# Side-chain substitutions in a nanobody designed against a Clostridiaceae acyl carrier protein

The target is the acyl carrier protein of a Clostridiaceae bacterium: MSSQEIFEEIRELIADQLGLEEENITMDSNIIDDLNADSLDIVDIVVTIENEYDISIPDEDAQRLATVGDAVDFIYQQNK

The starting nanobody, numbered sequentially along its chain, is: EVQLVESGGGLVQAGGSLRLSCVASGIEIELYALAWYRQPPGNERDWVATILARRLEYADSVKGRFTVSRDNAKNTLYLQMNSLEPEDTATYYCWDEDNEIWGQGTLVTVSS

Backbone model:
């Protein structure tokens, strides 16, 4: 699965969870600071990613997913 | 159609520096996993470095000497090579890991 395909799916997922428009979400978007996610939103996003991609995200890795691109890279590397 | 065009290769003395460029068309390089490979004369292509959305990875043999970066406005991937050694002599290729597309390569020769 390519980085572009993962980005498109993650962008849609985040937009749906946070009530945002996809066009305002980029690889550089900070999930908290730019997209205004709170702590419950982060938990929901992580759980949805784990279920959607059938992966496990340990807490220490979840803490490092500050931007959309961080999430994309993590997923890309799990599927290699 | 996706195309990658490398440039910046040449002859350089050991200890010198060189910066390679890879200009992409048909993709937005910030959305794709890209890499540098090199093929020493008479050998197979060896991985050098990978750039993801946020992460950079380097082969042990080039860590601390080579730096990969990109300029999204120019749609260009760079490889800054410092402290060059004769063992770095190779044809350097840009690789789009997602589309599995190679550039045509640029030759780097490091003389002692």
């Amino acid at each position: 699965m390519s980085s572009q395909e993962i980005f498109e799916e993650i962008r849609e997922l985040i937009a749906d969870q946070l009530g945002l428009e996809e066009e305002n979400i980029t690889m550089d978007s900070n999930i908290i600071d730019d997209l205004n996610a709170d702590s419950l939103d982060i938990v929901d996003i992580v759980v949805t990613i784990e279920n959607e991609y059938d992966i496990s995200i340990p807490d220490e890795d979840a803490q490092r997913l500050a931007t959309v691109g961080d999430a994309v890279d993590f997923i890309y590397q799990q599927n290699k | 159609e996706v195309q990658l065009v490398e440039s910046g290769g040449g002859l350089v003395q050991a200890g010198g520096s060189l910066r390679l460029s890879c200009v992409a068309s048909g993709i937005e390089i910030e959305l794709y996993a890209l890499a540098w490979y090199r093929q020493p004369p008479g050998n197979e292509r060896d991985w050098v470095a990978t750039i993801l959305a946020r992460r950079l990875e380097y082969a042990d043999s080039v860590k601390g000497r080579f730096t990969v970066s990109r300029d999204n406005a120019k749609n260009t991937l760079y490889l800054q090579m410092n402290s060059l050694e004769p063992e770095d002599t190779a044809t350097y290729y840009c690789w789009d890991e997602d589309n599995e597309i190679w550039g045509q390569g640029t030759l780097v020769t490091v003389s002692s």

All structures and binding outcomes described here are computational estimates, and none has been measured.

## 1. L52→H

Binder L52, in CDR2, lies against the target's helical residues D73, Y76 and Q77. Following L52→H, the nanobody is predicted to bind much more strongly, and this mutant becomes the reference.

H52 hydrogen-bonds to target S3 and D73 and packs against both, as well as V72 and Y76. Nearby, binder R55 gains a salt bridge to target D73, while binder A53 and R54 lose contacts with target M27 and D28, respectively. The imidazole probably suits this partly polar site because it can both pack and hydrogen-bond.

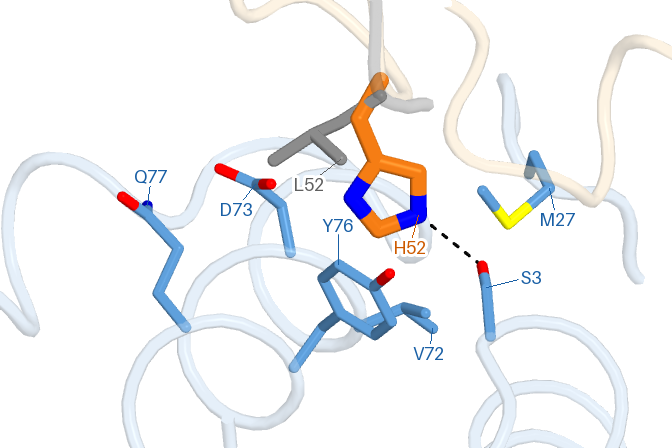
L52→H, with the old side chain in gray, the new one in orange, and target residues including S3, V72, D73 and Y76 in blue. Only one of the repeated predictions is pictured each time, with dashes for its possible hydrogen bonds; the text follows the consensus of the predictions, so the two can differ.

## 2. R54→H

Binder R54, also in CDR2, rests on target T67 and forms a salt bridge with D70. The predicted verdict on R54→H is reduced binding. H54 still touches T67 but offers D70 only a hydrogen bond, probably a poor exchange for a full positive charge.

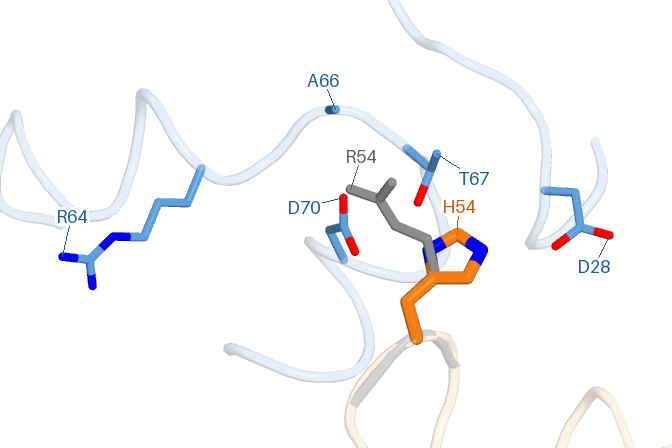
R54→H beside target T67 and D70.

## 3. A53→F

In CDR2, binder A53 sits against target G69. Following A53→F, the nanobody is expected to bind far less tightly than the reference. The ring reaches target M27, G69 and D70, but binder R54 leaves T67 and D70 for D28. The added bulk appears to displace a useful neighbor.

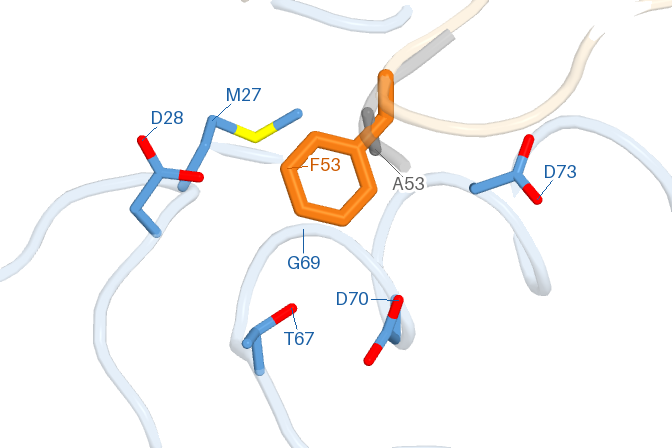
A53→F among target M27, D28, G69 and D70.

## 4. R54→S

The binder is altered by R54→S, at the arginine that meets target T67 and D70. Its modelled grip is thereby loosened. Serine hydrogen-bonds to D70 but misses T67, again suggesting that a hydrogen bond cannot replace the salt bridge.

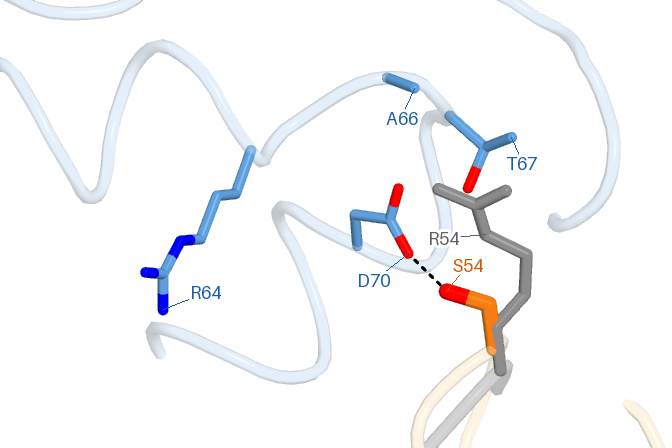
R54→S near target T67 and D70.

## 5. A53→I

This substitution puts a branched side chain where binder A53 meets target G69. Following A53→I, the nanobody is predicted to bind much more weakly. No reliable bound arrangement emerges, but the result fits the phenylalanine mutant in suggesting little room above G69.

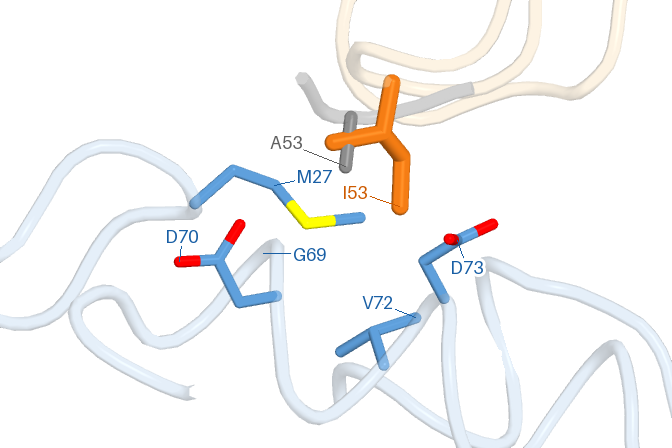
A53→I with target M27, G69 and D73.

## 6. H52→I

Binder H52 hydrogen-bonds to target S3 and D73 and packs on V72 and Y76. The computed verdict on H52→I is sharply reduced binding. The complex cannot be modelled with confidence. Like the original leucine, isoleucine has no side-chain group for hydrogen bonding, which may explain the loss.

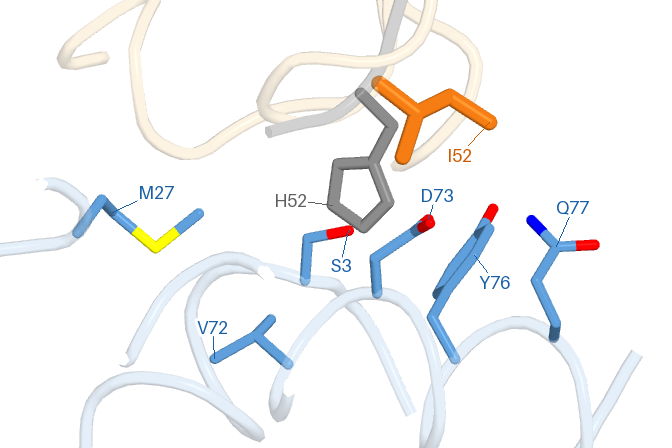
H52→I amid target S3, V72, D73 and Y76.

## 7. D98→N

In CDR3, binder D98 touches target S2 and Y76 and hydrogen-bonds to Y76 and the backbone of S3. Following D98→N, the nanobody is expected to bind far less tightly.

N98 keeps these contacts except for the bond to S3. That residue begins a helix, where exposed backbone NH groups favor a negative partner, so a carboxylate probably serves better than an amide.

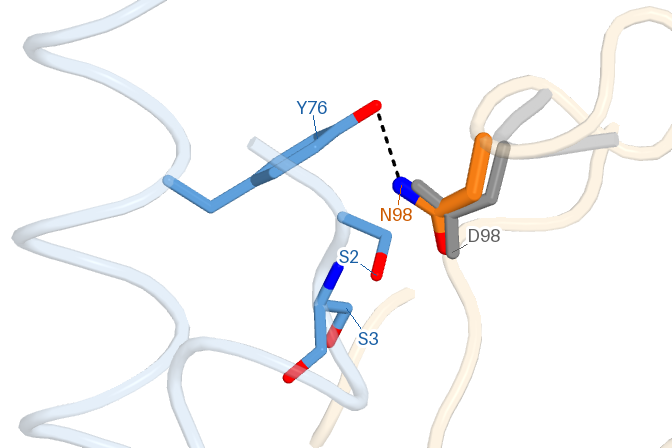
D98→N beside target S2, S3 and Y76.

## 8. E30→Y

The binder is altered by E30→Y, at a CDR1 residue that only grazes target M27. Its predicted grip is thereby loosened. Y30 packs on M27, but binder L31 loses its backbone-to-backbone hydrogen bond with target Q4. The new contact may come at the cost of shifting the loop.

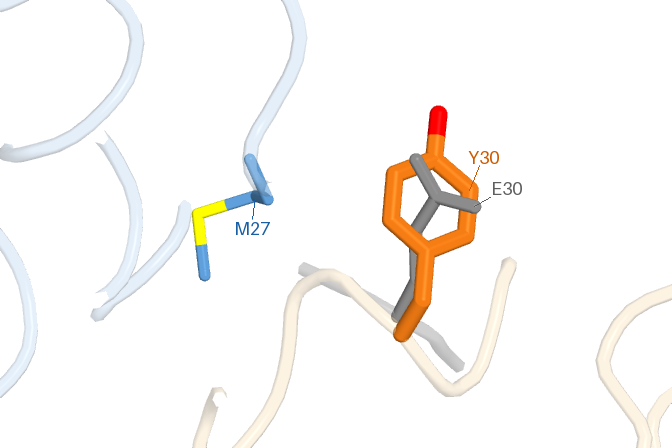
E30→Y next to target M27.

## 9. R55→H

Binder R55, in CDR2, packs on target D73 and Q77 and forms a salt bridge with D73. Following R55→H, the nanobody is predicted to bind about as strongly as before, and the reference keeps its arginine. H55 retains only the packing against D73, so this salt bridge seems less important than the one at binder position 54.

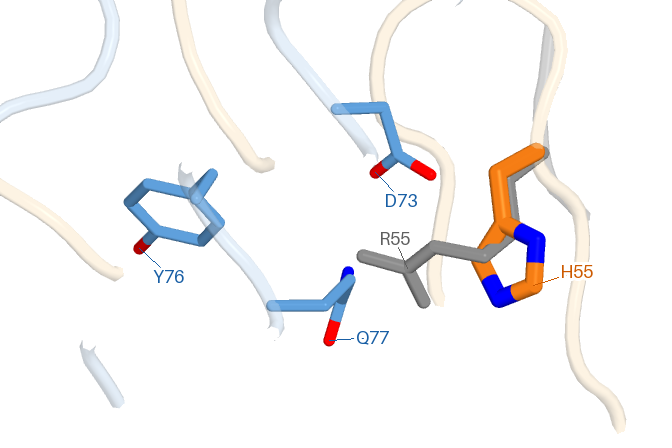
R55→H beside target D73 and Q77.

## 10. R55→W

Tryptophan replaces the same binder arginine, which lies along target D73 and Q77. The modelled verdict on R55→W is greatly reduced binding. The mutant finds no convincing placement on the target. Since histidine is tolerated, the large, mostly nonpolar indole is a likelier cause than the lost charge.

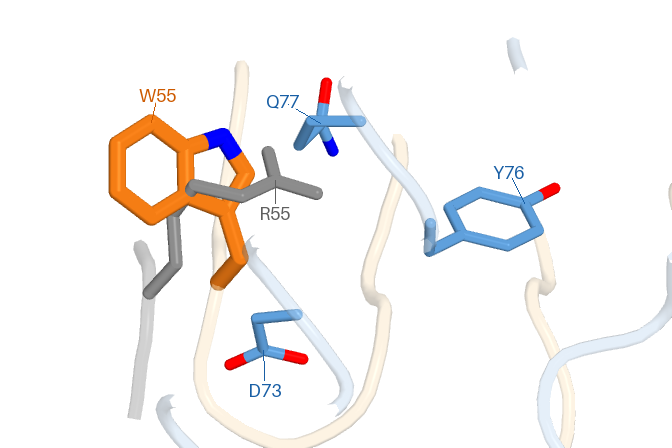
R55→W with target D73, Y76 and Q77.

## 11. H52→E

An acid replaces binder H52, the hydrogen-bond partner of target S3 and D73. Following H52→E, the nanobody is expected to bind far less tightly. Its position on the target becomes uncertain. Glutamate would bring a negative charge close to D73, so polarity alone is probably not enough here.

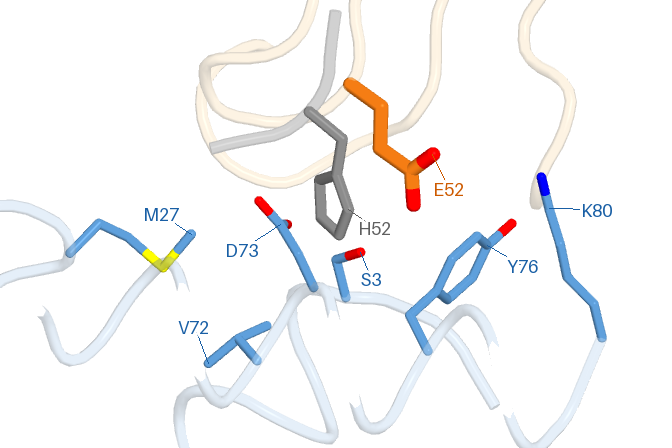
H52→E among target S3, V72, D73 and Y76.

## 12. Y32→L + R54→H

Binder Y32, in CDR1, packs against and hydrogen-bonds to target Q4, while binder R54 engages T67 and D70. The binder is altered by Y32→L + R54→H, and its computed grip is thereby loosened.

L32 only brushes target S3, and H54 keeps T67 but loses D70. Among other shifts, binder D98 loses its hydrogen bond to target Y76 and gains one to the Q4 backbone. R54→H is unfavorable by itself, so the leucine's contribution is unclear.

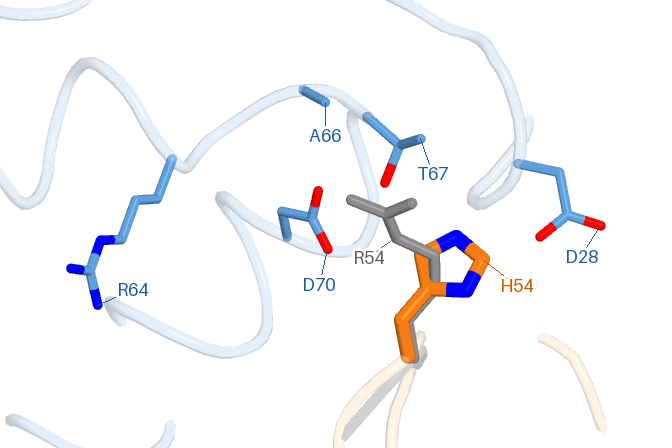
R54→H in the double mutant, near target T67 and D70.

## 13. Y32→R

Here binder Y32, with its contacts to target Q4, is replaced alone. Following Y32→R, the nanobody is predicted to bind much more weakly. There is no dependable model of the complex to explain why, although a long cationic side chain may be poorly suited to the start of the target's first helix.

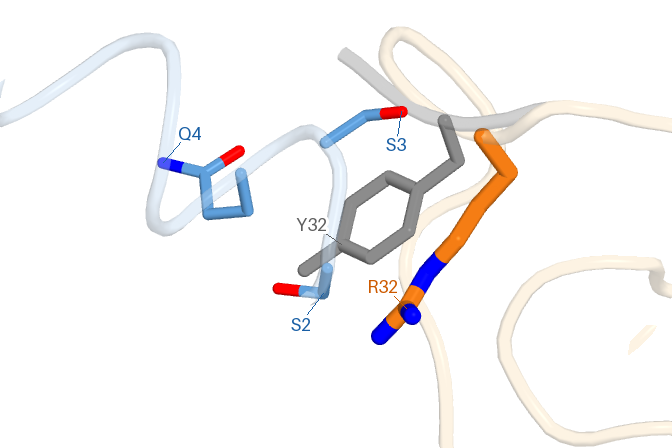
Y32→R beside target S2, S3 and Q4.

## 14. E30→M + R55→T

Binder E30 lightly touches target M27, and binder R55 engages D73 and Q77. The predicted verdict on E30→M + R55→T is severely reduced binding. No well-defined complex is obtained, and because neither substitution is tested alone, the loss cannot be assigned to either.

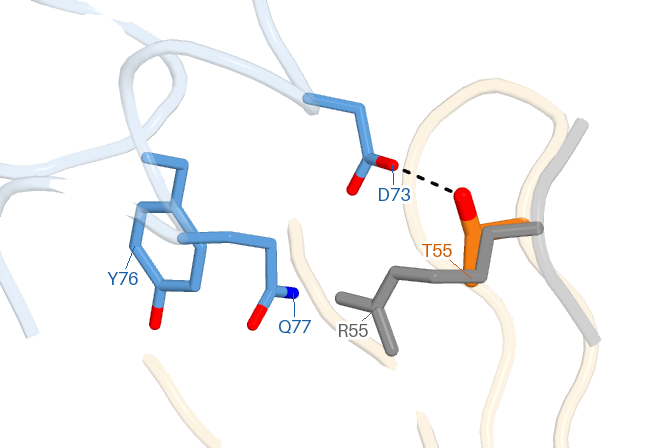
R55→T in the double mutant, with target D73 and Q77.

## 15. R54→G

This substitution removes the binder side chain that contacts target T67 and D70. Following R54→G, the nanobody is expected to bind less tightly. G54 makes no persistent contact with the target. Histidine, serine and glycine all fall short here, consistent with a preference for a long, positive side chain.

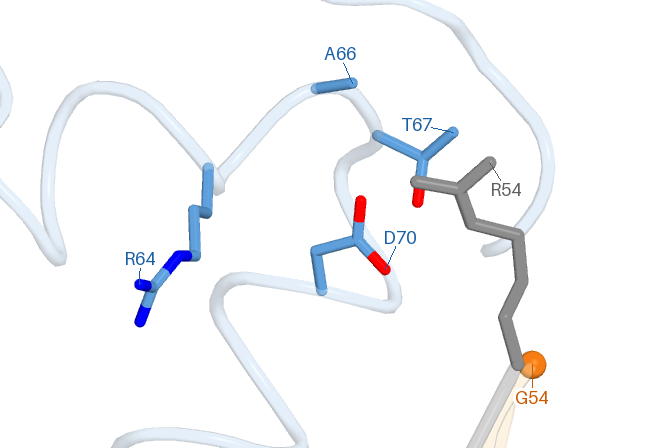
R54→G near target T67 and D70.

## 16. Y32→F + D98→S

Binder Y32 hydrogen-bonds to target Q4, and binder D98 to Y76 and the S3 backbone. The binder is altered by Y32→F + D98→S, and its modelled grip is thereby greatly loosened.

F32 packs on Q4 without a hydrogen bond, and S98 only skims target S2, S3 and Y76. The earlier D98→N result makes loss of the carboxylate a plausible cause, though this pair does not isolate it.

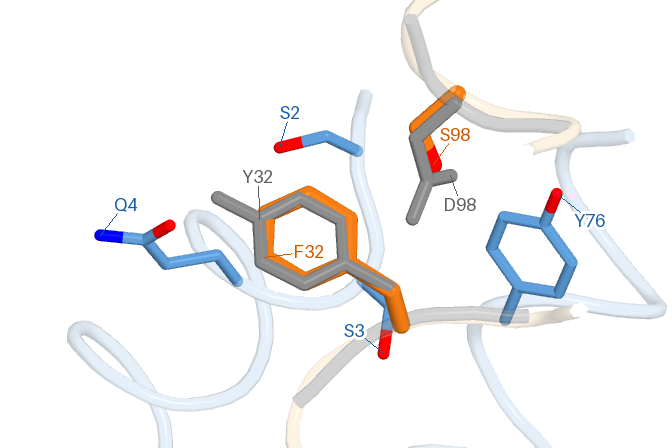
Y32→F + D98→S with target S2, S3, Q4 and Y76.

## 17. L31→V + Y32→S

In CDR1, binder L31 packs on target Q4, F7 and M27, and its backbone hydrogen-bonds to S3 and Q4. Binder Y32 also contacts Q4. Following L31→V + Y32→S, the nanobody is predicted to bind more strongly, and both substitutions enter the reference.

V31 keeps the packing and the bond to S3 but loses the bond to Q4. S32 makes no lasting contact, while binder E30 now packs on target M27. Smaller side chains may let the loop settle more comfortably, but the contacts do not clearly explain the gain, and neither substitution can be credited alone.

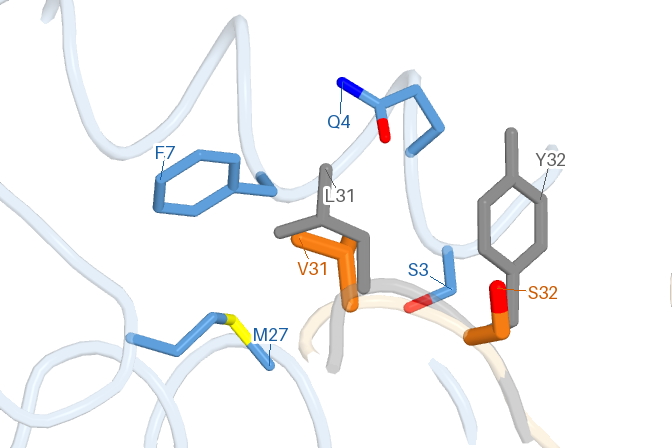
L31→V + Y32→S beside target S3, Q4, F7 and M27.

## 18. E97→Q

In the new reference, binder E97 of CDR3 packs against and hydrogen-bonds to target Y76 and forms a salt bridge with K80. The computed verdict on E97→Q is improved binding, and the substitution is kept.

Q97 preserves both interactions with Y76 and gives up the salt bridge, while binder V31 gains packing on target S3. Removing a negative charge may help against this acidic target, and an ion pair with the terminal K80 may be worth little.

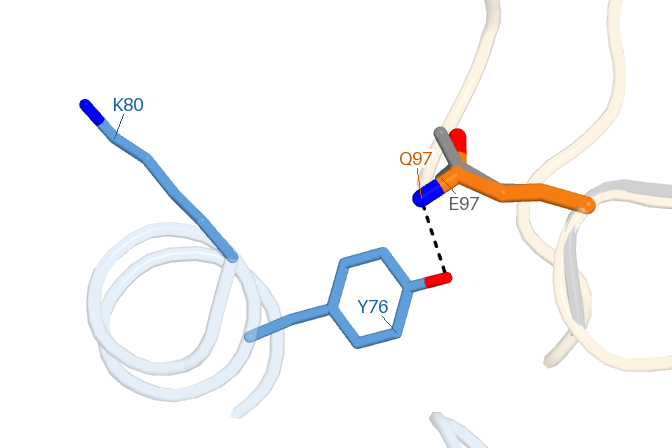
E97→Q next to target Y76 and K80.

## What the predictions favor

The best design carries L31→V + Y32→S + L52→H + E97→Q and is predicted to bind far more strongly than the starting nanobody, with a confidently modelled interface.

Its sequence is: EVQLVESGGGLVQAGGSLRLSCVASGIEIEVSALAWYRQPPGNERDWVATIHARRLEYADSVKGRFTVSRDNAKNTLYLQMNSLEPEDTATYYCWDQDNEIWGQGTLVTVSS

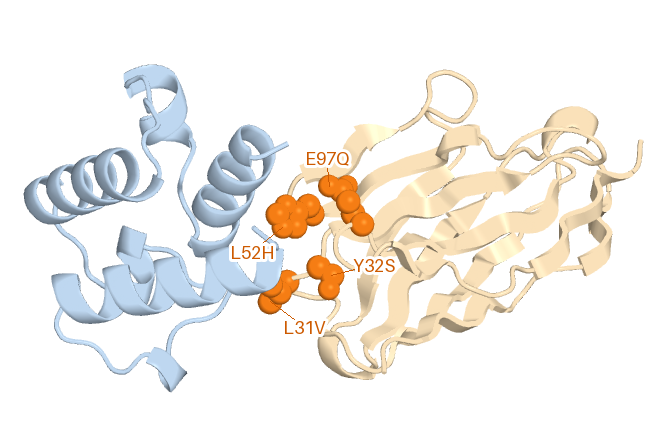
The final complex, with the target in pale blue, the binder in pale orange, and side chains that differ from the start as orange spheres.

The predictions favor a binder centered on histidine at position 52, linking target S3 and D73 while packing on V72 and Y76. Beside it, they favor a small alanine at 53 over target G69 and an arginine at 54 paired with target D70. Binder position 55 accepts arginine or histidine.

In CDR3, the preferred residues are aspartate at 98, bonded to the target's S3 backbone, and neutral glutamine at 97, against target Y76. In CDR1, a compact hydrophobic valine at 31 covers target Q4, F7 and M27, and is favored together with serine at 32.

The choices to avoid in the binder, by these predictions, are aliphatic or acidic side chains at 52, bulk at 53, loss of the charge at 54 or 98, tryptophan at 55, arginine at 32 and tyrosine at 30.